# Editing a minibinder against a Vespula elongation factor domain

The starting design is a 74-residue minibinder that lays one strand alongside a strand of its target and rests a helix on the neighbouring surface. The target is an elongation factor EFG domain-containing protein from Vespula, possibly just one domain of it. All structures and outcomes here are computed, with no experiment to confirm them.

Target sequence: MKLLMRKGESIILEPIMNIEIVTMNEYSSSVLADLSQRRCEIQNVDTRGGNKVITAFVPLSNLLGYSTSLRSITSGNSTFTVEFSHYKAMESIFEEETIKRITGF

Starting binder: SSEEIVKAIEILQEKFGLGVKEGKPSVTFPSTDDDEKVEIVLMAMRLLNLLQSGKLSEKERKRVERALEELLNQ

A model of the two together, with the target as the first chain:
């Protein structure tokens, strides 16, 4: 009897994060340009006093090095908040790679 | 186990500023945080999501729990 491991036999969930960035009004264009380069989905741009509040959906993997980039873009005049938003389906082969990378299996 | 998840959440809240917003774990990174701290928190949130997904075998779950513990005890 032959046992086959089939691709796509289960669906991995990729964490999509909701990011909220608070920065001074003068930096908002640069922050939006950077988010566009990261393939983020901009959800809202709001003004709160002298600050812009930008919200976006972003895959967790696309946040690598974001702290450094944001700090550089805004000369340190920013904060960002990250929370889980939802999962996005992935093929099961990517699920196995993700688990192996994290666990070492 | 839910015991390890609770412990990890407590460490994140106490040492790394994890909060809850609309029933979801949330963390704010001021510009003064270094990249290493940010990456630790983001990885911890990923490991917690994997533990809560229900998609891990018992063996994989124990490895993720251990990785999470080691990550947060740096």

In the binder's second strand, Val27 and Phe29 form backbone hydrogen bonds with the target's Val82 and Phe80, and Ser31 continues the pairing with the target's Ser78. From the second helix, Asp35 hydrogen-bonds to the target's Ser67 and Thr68, while Leu42 sits against the target's Leu60, Leu63 and Val82. The third helix reaches the target's C-terminal end.

Each mutant is made from the best design so far, called the baseline, and compared with it. Edits always refer to binder residues.

## The face of the second helix

The first mutant carries p.Arg46Leu. Arg46 lies against the target's Leu60, with its positive charge close to that of the target's Arg101. Predicted affinity improves, and this mutant becomes the baseline. The binder shifts, Leu46 settles against the target's Pro15, Phe84 and Tyr87, and Asp35 loses a salt bridge to the target's Arg71. Leucine probably suits this nonpolar patch better, and it also removes a likely charge repulsion.

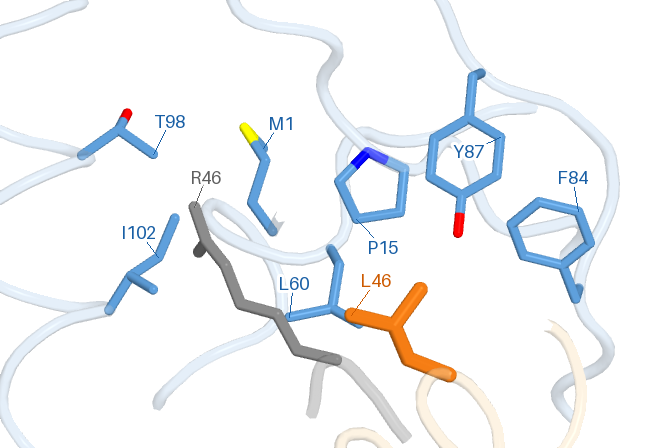
The p.Arg46Leu edit near the target's Pro15, Leu60, Phe84 and Tyr87, with the old side chain gray, the new one orange and target residues blue. Dashes in these pictures mark polar contacts in a single prediction; the description keeps to bonds found in a majority of the models.

Next come p.Asp35Tyr, p.Leu46Phe and p.Leu71Phe together. Asp35 touches the target's Gly65 and hydrogen-bonds to its Ser67 and Thr68, Leu46 occupies the patch just described, and the binder's Leu71, in the third helix, has no lasting contact. The edits leave a weaker predicted binder, with no reliable placement on the target. Aromatic rings may crowd either interface site, but no single edit can be blamed.

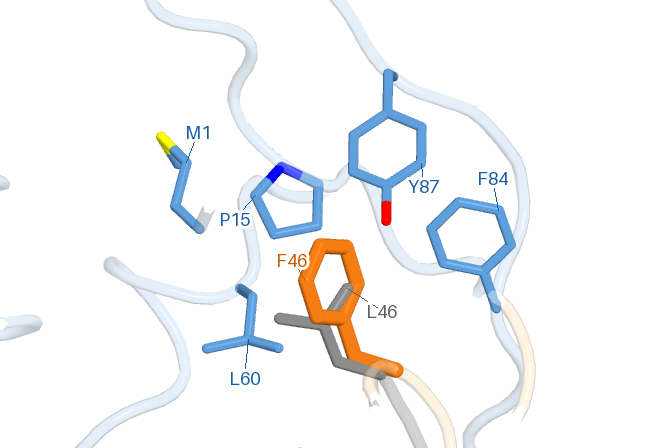
The p.Leu46Phe edit, overlaid on the baseline's pose near the target's Pro15, Leu60, Phe84 and Tyr87.

Another mutant combines p.Val38Ile, p.Leu42Ala and p.Asn49Gln. Along the helix, Val38 touches the target's Phe80, Leu42 its Leu60, Leu63 and Val82, and Asn49 its Phe84. The computed verdict is a large loss, and the binding arrangement becomes uncertain. Shortening Leu42 could leave a hydrophobic cavity, although the other edits may contribute.

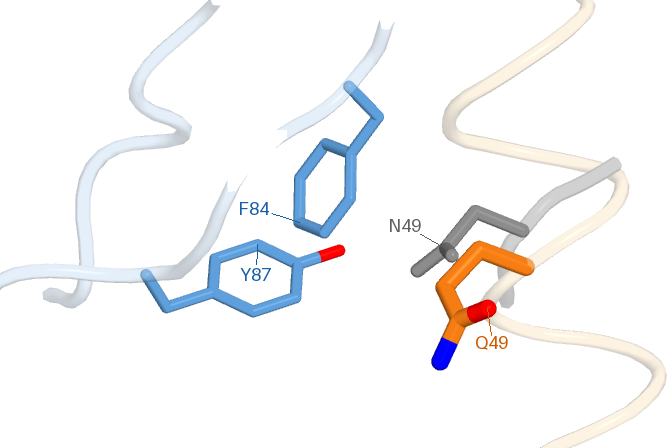
The p.Asn49Gln edit, superimposed on the baseline's pose beside the target's Phe84 and Tyr87.

## The pairing strand and its surroundings

The edit p.Pro25Val replaces a strand residue that only grazes the target's Val82 and Glu83. Predicted affinity is essentially unchanged, and the baseline stays. Valine also brushes the target's Phe84, while the binder's Lys21 loses a salt bridge to the target's Glu20. Neither side chain seems close enough to contribute much.

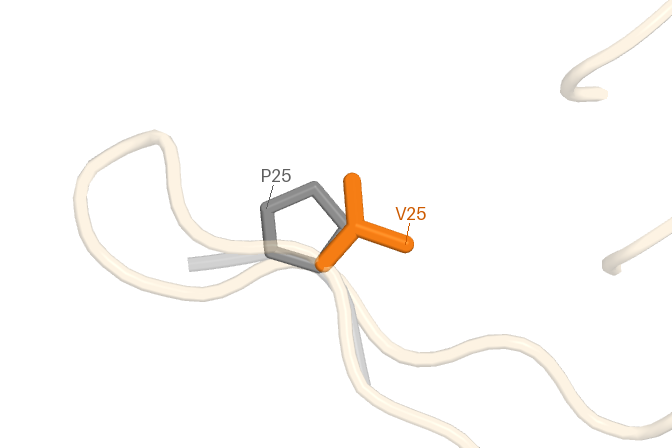
The p.Pro25Val edit, with no target residue near enough to be drawn.

One position along, p.Ser26Ile changes a serine in light contact with the target's Thr81, Val82 and Glu83. It leaves a weaker binder in the prediction and is set aside. Isoleucine usually suits strands, but no dependable pose emerges, so the contacts offer no explanation.

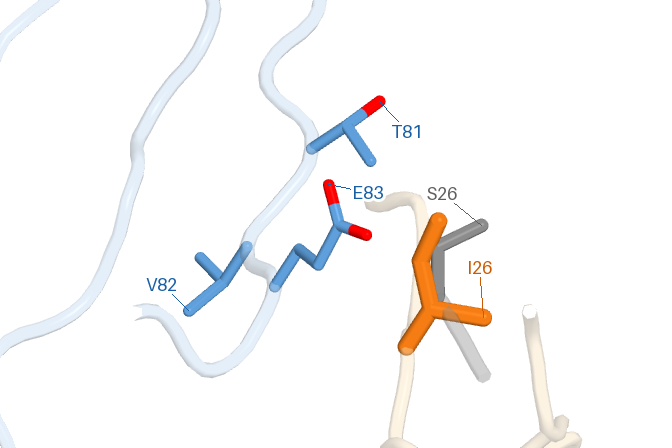
The p.Ser26Ile edit beside the target's Thr81, Val82 and Glu83.

The same p.Ser26Ile is then paired with p.Glu39Ala, which shortens a helix residue lying against the target's Leu64. The predicted verdict is a gain, and both edits enter the baseline. Ile26 now rests on the target's Thr81 and Glu83, while Ala39 scarcely reaches Leu64. Backbone hydrogen bonds from the binder's loop also rearrange, with Thr32 bonding to the target's Ser67 and Asp33 to its Thr68. Removing a charge from beside a leucine may help the binder seat itself. Since p.Glu39Ala is not tested alone, it could act independently or by allowing Ile26 to fit.

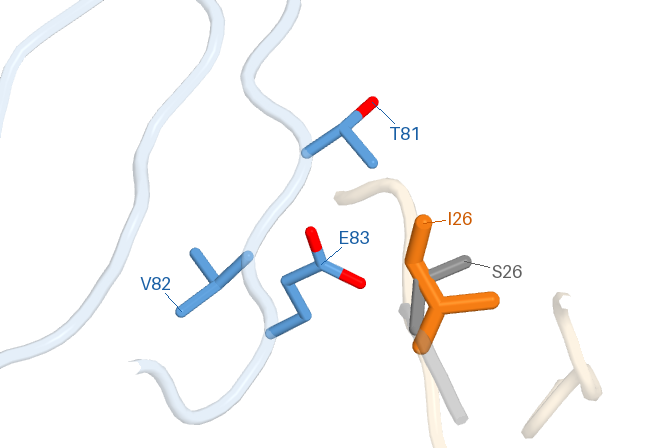
The p.Ser26Ile edit of the double mutant, with the target's Thr81, Val82 and Glu83.

The following mutant carries p.Val27Ile, p.Thr32Ser and p.Asn49Leu. Val27 pairs with the target's Val82, the backbone of Thr32 bonds to its Ser67, and Asn49 touches its Phe84. Predicted affinity is sharply reduced, and the binder has no convincing placement. With three sites changed, this mutant alone cannot locate the cause.

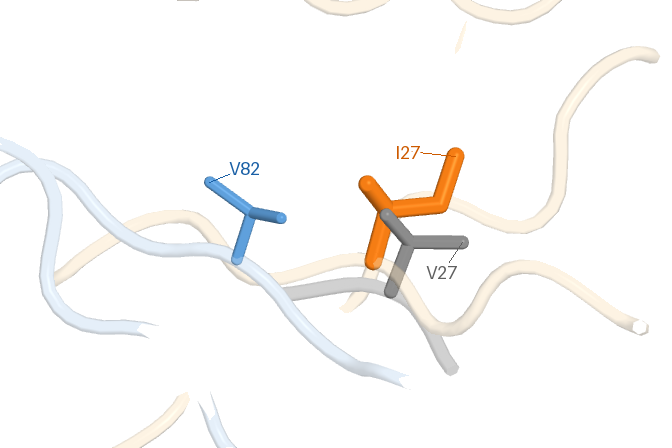
The p.Val27Ile edit of the triple mutant, opposite the target's Val82.

Taken by itself, p.Val27Ile adds one methylene group to the residue whose backbone pairs with the target's Val82. This leaves a far weaker predicted binder, again without a trustworthy pose. The edit is therefore enough to account for the preceding loss. Isoleucine can make the same backbone bonds, so the likely trouble is a lack of room, either at the interface or within the binder.

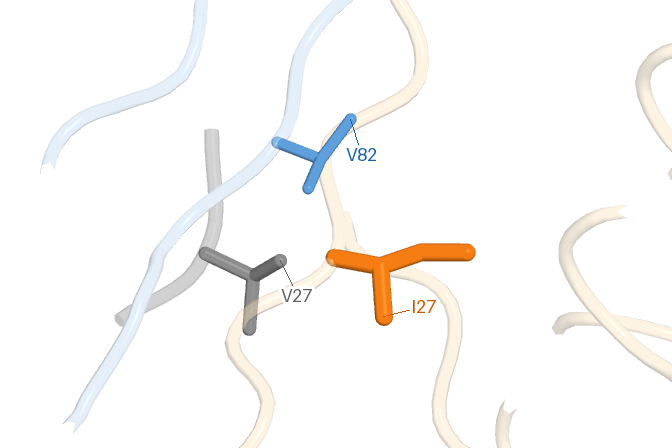
The p.Val27Ile edit alone, opposite the target's Val82.

The edits p.Ile26Val, p.Pro30Leu and p.Asp33Ala span the strand and loop. Ile26 rests on the target's Thr81 and Glu83, Pro30 skims its Ser78 and Thr79, and the backbone of Asp33 bonds to its Thr68. The computed verdict is neutral, and none is kept. Val26 retains only the Glu83 contact, Leu30 makes glancing contacts, and the backbone of Ala33 bonds to the target's Ser67. The binder's Ser31 gains packing against the target's Leu70 and Arg71, so small gains and losses may cancel.

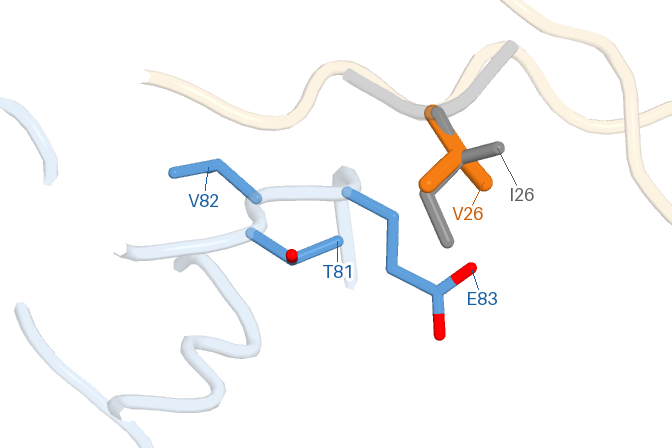
The p.Ile26Val edit next to the target's Thr81, Val82 and Glu83.

At the adjoining helix, p.Val38Pro accompanies p.Ala39Val. In this baseline, Val38 lightly touches the target's Ser67 and Phe80, and Ala39 its Leu64. Predicted affinity falls steeply, and no clear pose remains. Proline cannot donate a backbone hydrogen bond and valine is a poorer helix former than alanine, so the pair may distort the helix.

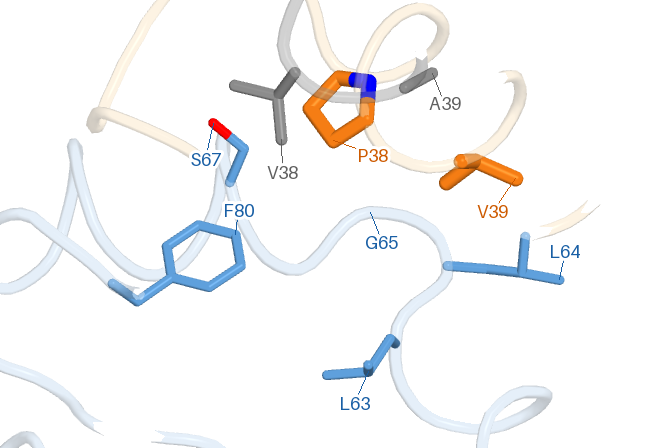
The p.Val38Pro and p.Ala39Val edits near the target's Leu63, Leu64, Ser67 and Phe80.

The single edit p.Pro30Ser alters the end of the strand, where proline makes only faint contact with the target's Ser78 and Thr79. It leaves a stronger predicted binder and joins the baseline. Ser30 itself still touches little, but Ser31 now packs against the target's Leu70 and Arg71 and adds a hydrogen bond to the backbone of its Ser78. Ser31 leaves the target's Gly76, and Thr32 and Asp33 lose backbone bonds. A freer backbone may let the loop settle, but the neutral mutant containing Leu30 shows similar Ser31 contacts, so these are at most a partial explanation.

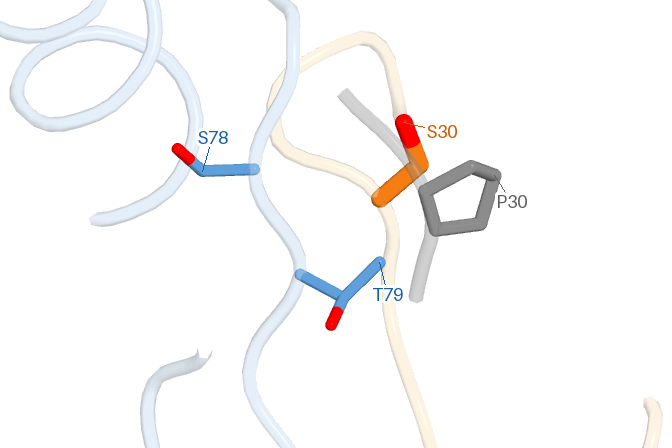
The p.Pro30Ser edit beside the target's Ser78 and Thr79.

With p.Ile26Leu, the side chain lying on the target's Thr81 and Glu83 changes shape but not size. The predicted verdict is a loss, and isoleucine stays. Leu26 keeps the Thr81 contact but misses Glu83. Branching next to the backbone, shared by isoleucine and the valine tolerated in an earlier combination, may suit this strand position once residue 39 is alanine.

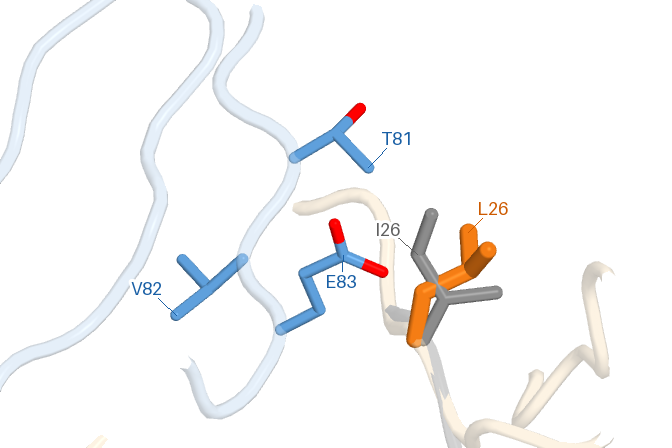
The p.Ile26Leu edit facing the target's Thr81, Val82 and Glu83.

## The loop and the two ends of the helix

Two conservative edits, p.Ser30Thr and p.Asp35Glu, are made together. Ser30 brushes the target's Ser67 and its strand from Ser78 to Phe80, while Asp35 touches its Gly65 and hydrogen-bonds to its Ser67 and Thr68. Expected affinity is greatly reduced, with no well-defined pose. Glutamate may overshoot hydrogen bonds that aspartate just fits, though an effect of threonine cannot be excluded.

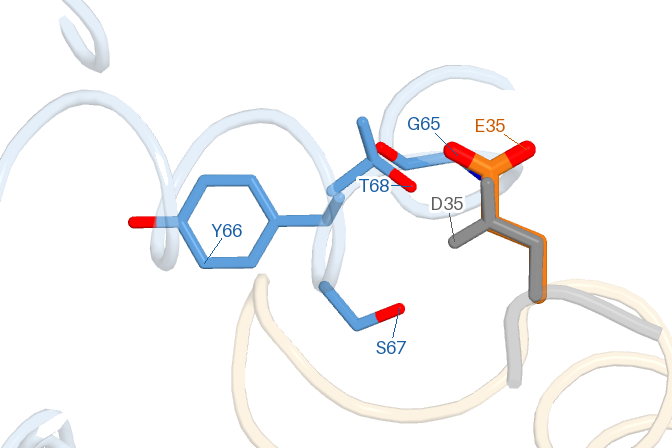
The p.Asp35Glu edit, laid onto the baseline's pose near the target's Gly65, Tyr66, Ser67 and Thr68.

Farther along the helix, p.Leu47Tyr replaces a residue that has no persistent target contact in this baseline. The edit leaves a stronger binder by prediction and is carried forward. Tyr47 makes no lasting contact either, but Asn49 gains a hydrogen bond to the target's Tyr87, while Leu46 loses touch with its Phe84. The benefit appears indirect, perhaps a small adjustment of the helix.

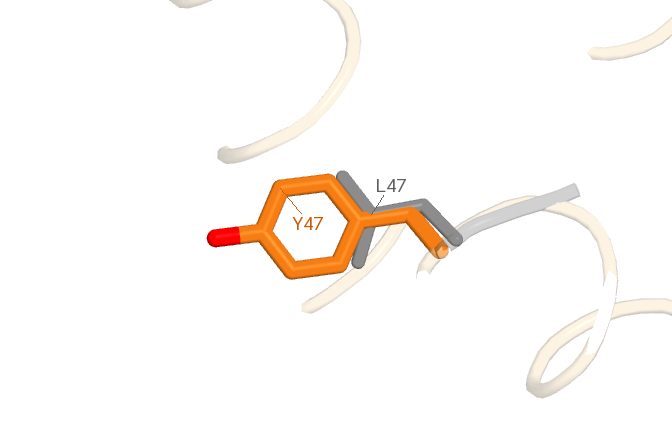
The p.Leu47Tyr edit, with no target residue within drawing range.

In the loop, p.Ser31Ala removes a hydroxyl. Ser31 lies against the target's Leu70 and Arg71, makes backbone bonds to its Arg71 and Ser78, and bonds to Ser78 through its side chain too. The computed verdict is neutral, so serine remains. Ala31 keeps the backbone bonds and adds contact with the target's Gly76, while Leu46 reaches its Leu60. The hydroxyl seems dispensable, or the extra packing compensates for it.

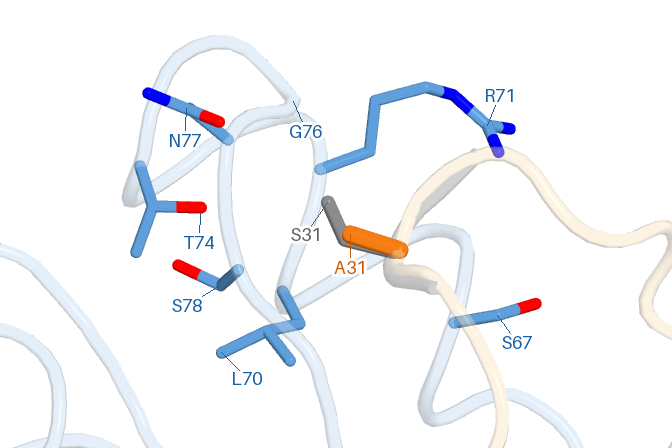
The p.Ser31Ala edit among the target's Leu70, Arg71, Gly76 and Ser78.

Beside the loop, the strand receives p.Lys24Ser and p.Phe29Ala. Lys24 only just meets the target's Phe84, whereas Phe29 pairs with its Phe80 and packs against both Phe80 and Val82. Predicted affinity is much reduced, and the binder's position becomes unreliable. Loss of the aromatic ring from a hydrophobic contact is the likelier cause, though neither edit is tested separately.

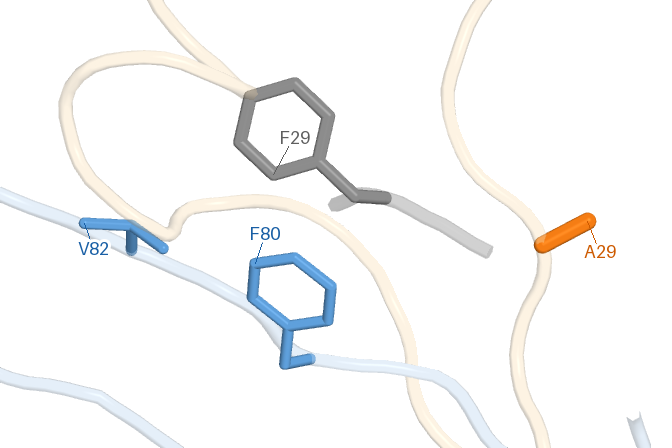
The p.Phe29Ala edit, overlaid on the baseline's pose against the target's Phe80 and Val82.

The edit p.Ser31Ala returns with p.Met43Lys and p.Lys55Arg. Ser31 holds its contacts with the target's Leu70, Arg71 and Ser78, Met43 grazes its Leu60, and Lys55, in the loop after the helix, has no regular partner. The three edits leave a stronger predicted binder and form the new baseline. Ala31 nestles among the target's Leu70, Arg71, Gly76 and Ser78, and Leu46 again reaches its Leu60. Lys43 has no stable contact, and Arg55 merely brushes the target's Tyr87. Because p.Ser31Ala alone is neutral, the gain presumably needs at least one of the other edits, but their sparse contacts do not show why.

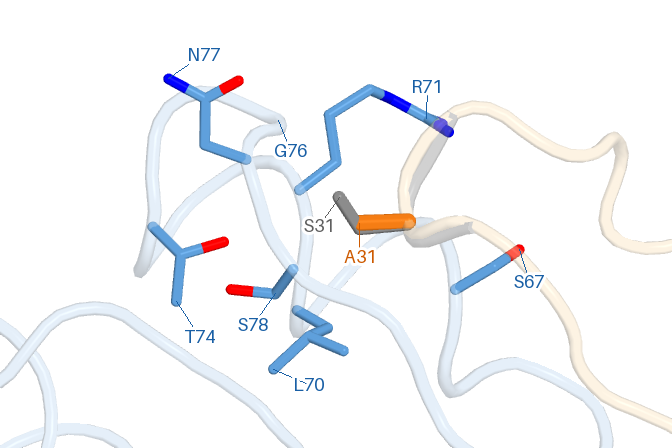
The p.Ser31Ala edit of the triple mutant, surrounded by the target's Leu70, Arg71, Gly76 and Ser78.

On its own, p.Asn49Leu replaces a helix residue that lies against the target's Phe84 and hydrogen-bonds to its Tyr87. The predicted verdict is a loss, and asparagine stays. Leu49 packs against the target's Met17 and Phe84 and bonds to its Tyr87 only through the backbone. The binder's Lys21 gains a salt bridge to the target's Glu83, but Thr28, Val38 and Met45 lose packing against the target's strand. Leucine may gain local contact at the expense of a polar bond and the wider fit.

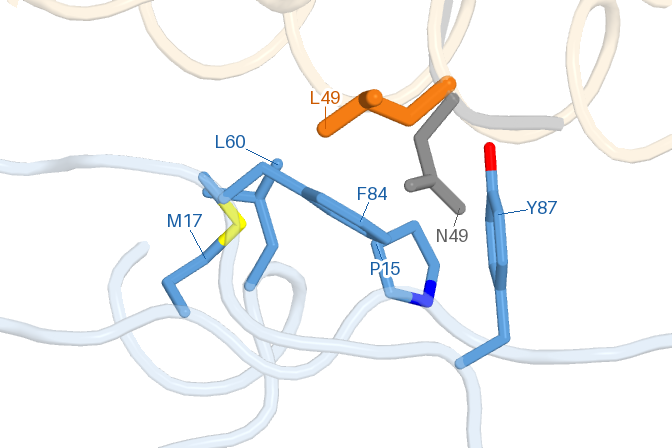
The p.Asn49Leu edit near the target's Met17, Phe84 and Tyr87, with the baseline binder laid onto the mutant's pose.

## What this target wants from a binder

The best design carries p.Ser26Ile, p.Pro30Ser, p.Ser31Ala, p.Glu39Ala, p.Met43Lys, p.Arg46Leu, p.Leu47Tyr and p.Lys55Arg. It is predicted to bind far better than the starting design, with a confidently modelled interface.

Final binder: SSEEIVKAIEILQEKFGLGVKEGKPIVTFSATDDDEKVAIVLKAMLYLNLLQSGRLSEKERKRVERALEELLNQ

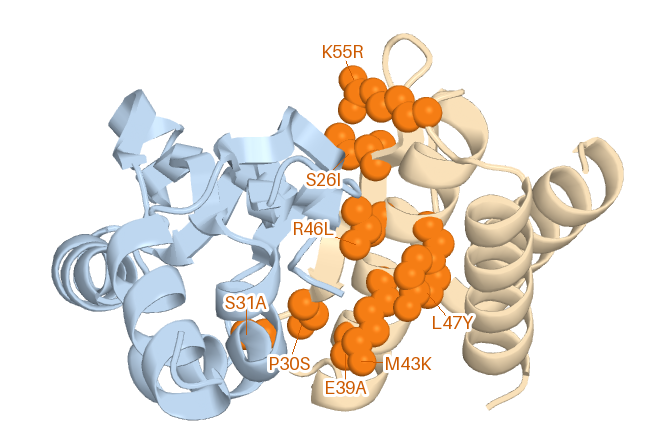
The whole final complex, with the target pale blue, the binder pale orange and side chains that differ from the start as orange spheres.

The predictions favor a strand whose positions 27, 29 and 31 pair with the target's Val82, Phe80 and Ser78. They prefer valine at 27, serine over proline at 30, and a small residue at 31, where serine and alanine both serve. Isoleucine at 26 is favored in company with alanine at 39.

On the helix, the predictions favor leucine over arginine at 46, facing the target's Pro15, Leu60 and Tyr87, and polar asparagine at 49, beside its Phe84 and Tyr87. Tyrosine at 47 helps without steady contact. Phe29 and Leu42 supply hydrophobic packing, and Asp35 supplies short-reach hydrogen bonds to the target's Ser67 and Thr68. All three look worth keeping, although the predicted losses on replacing them come only from combined edits.

The clearest things to avoid, by prediction, are isoleucine at 27, leucine at 26 or 49, and a positive charge at 46. Proline at 38 and longer side chains at 35 are also suspect, on less direct evidence.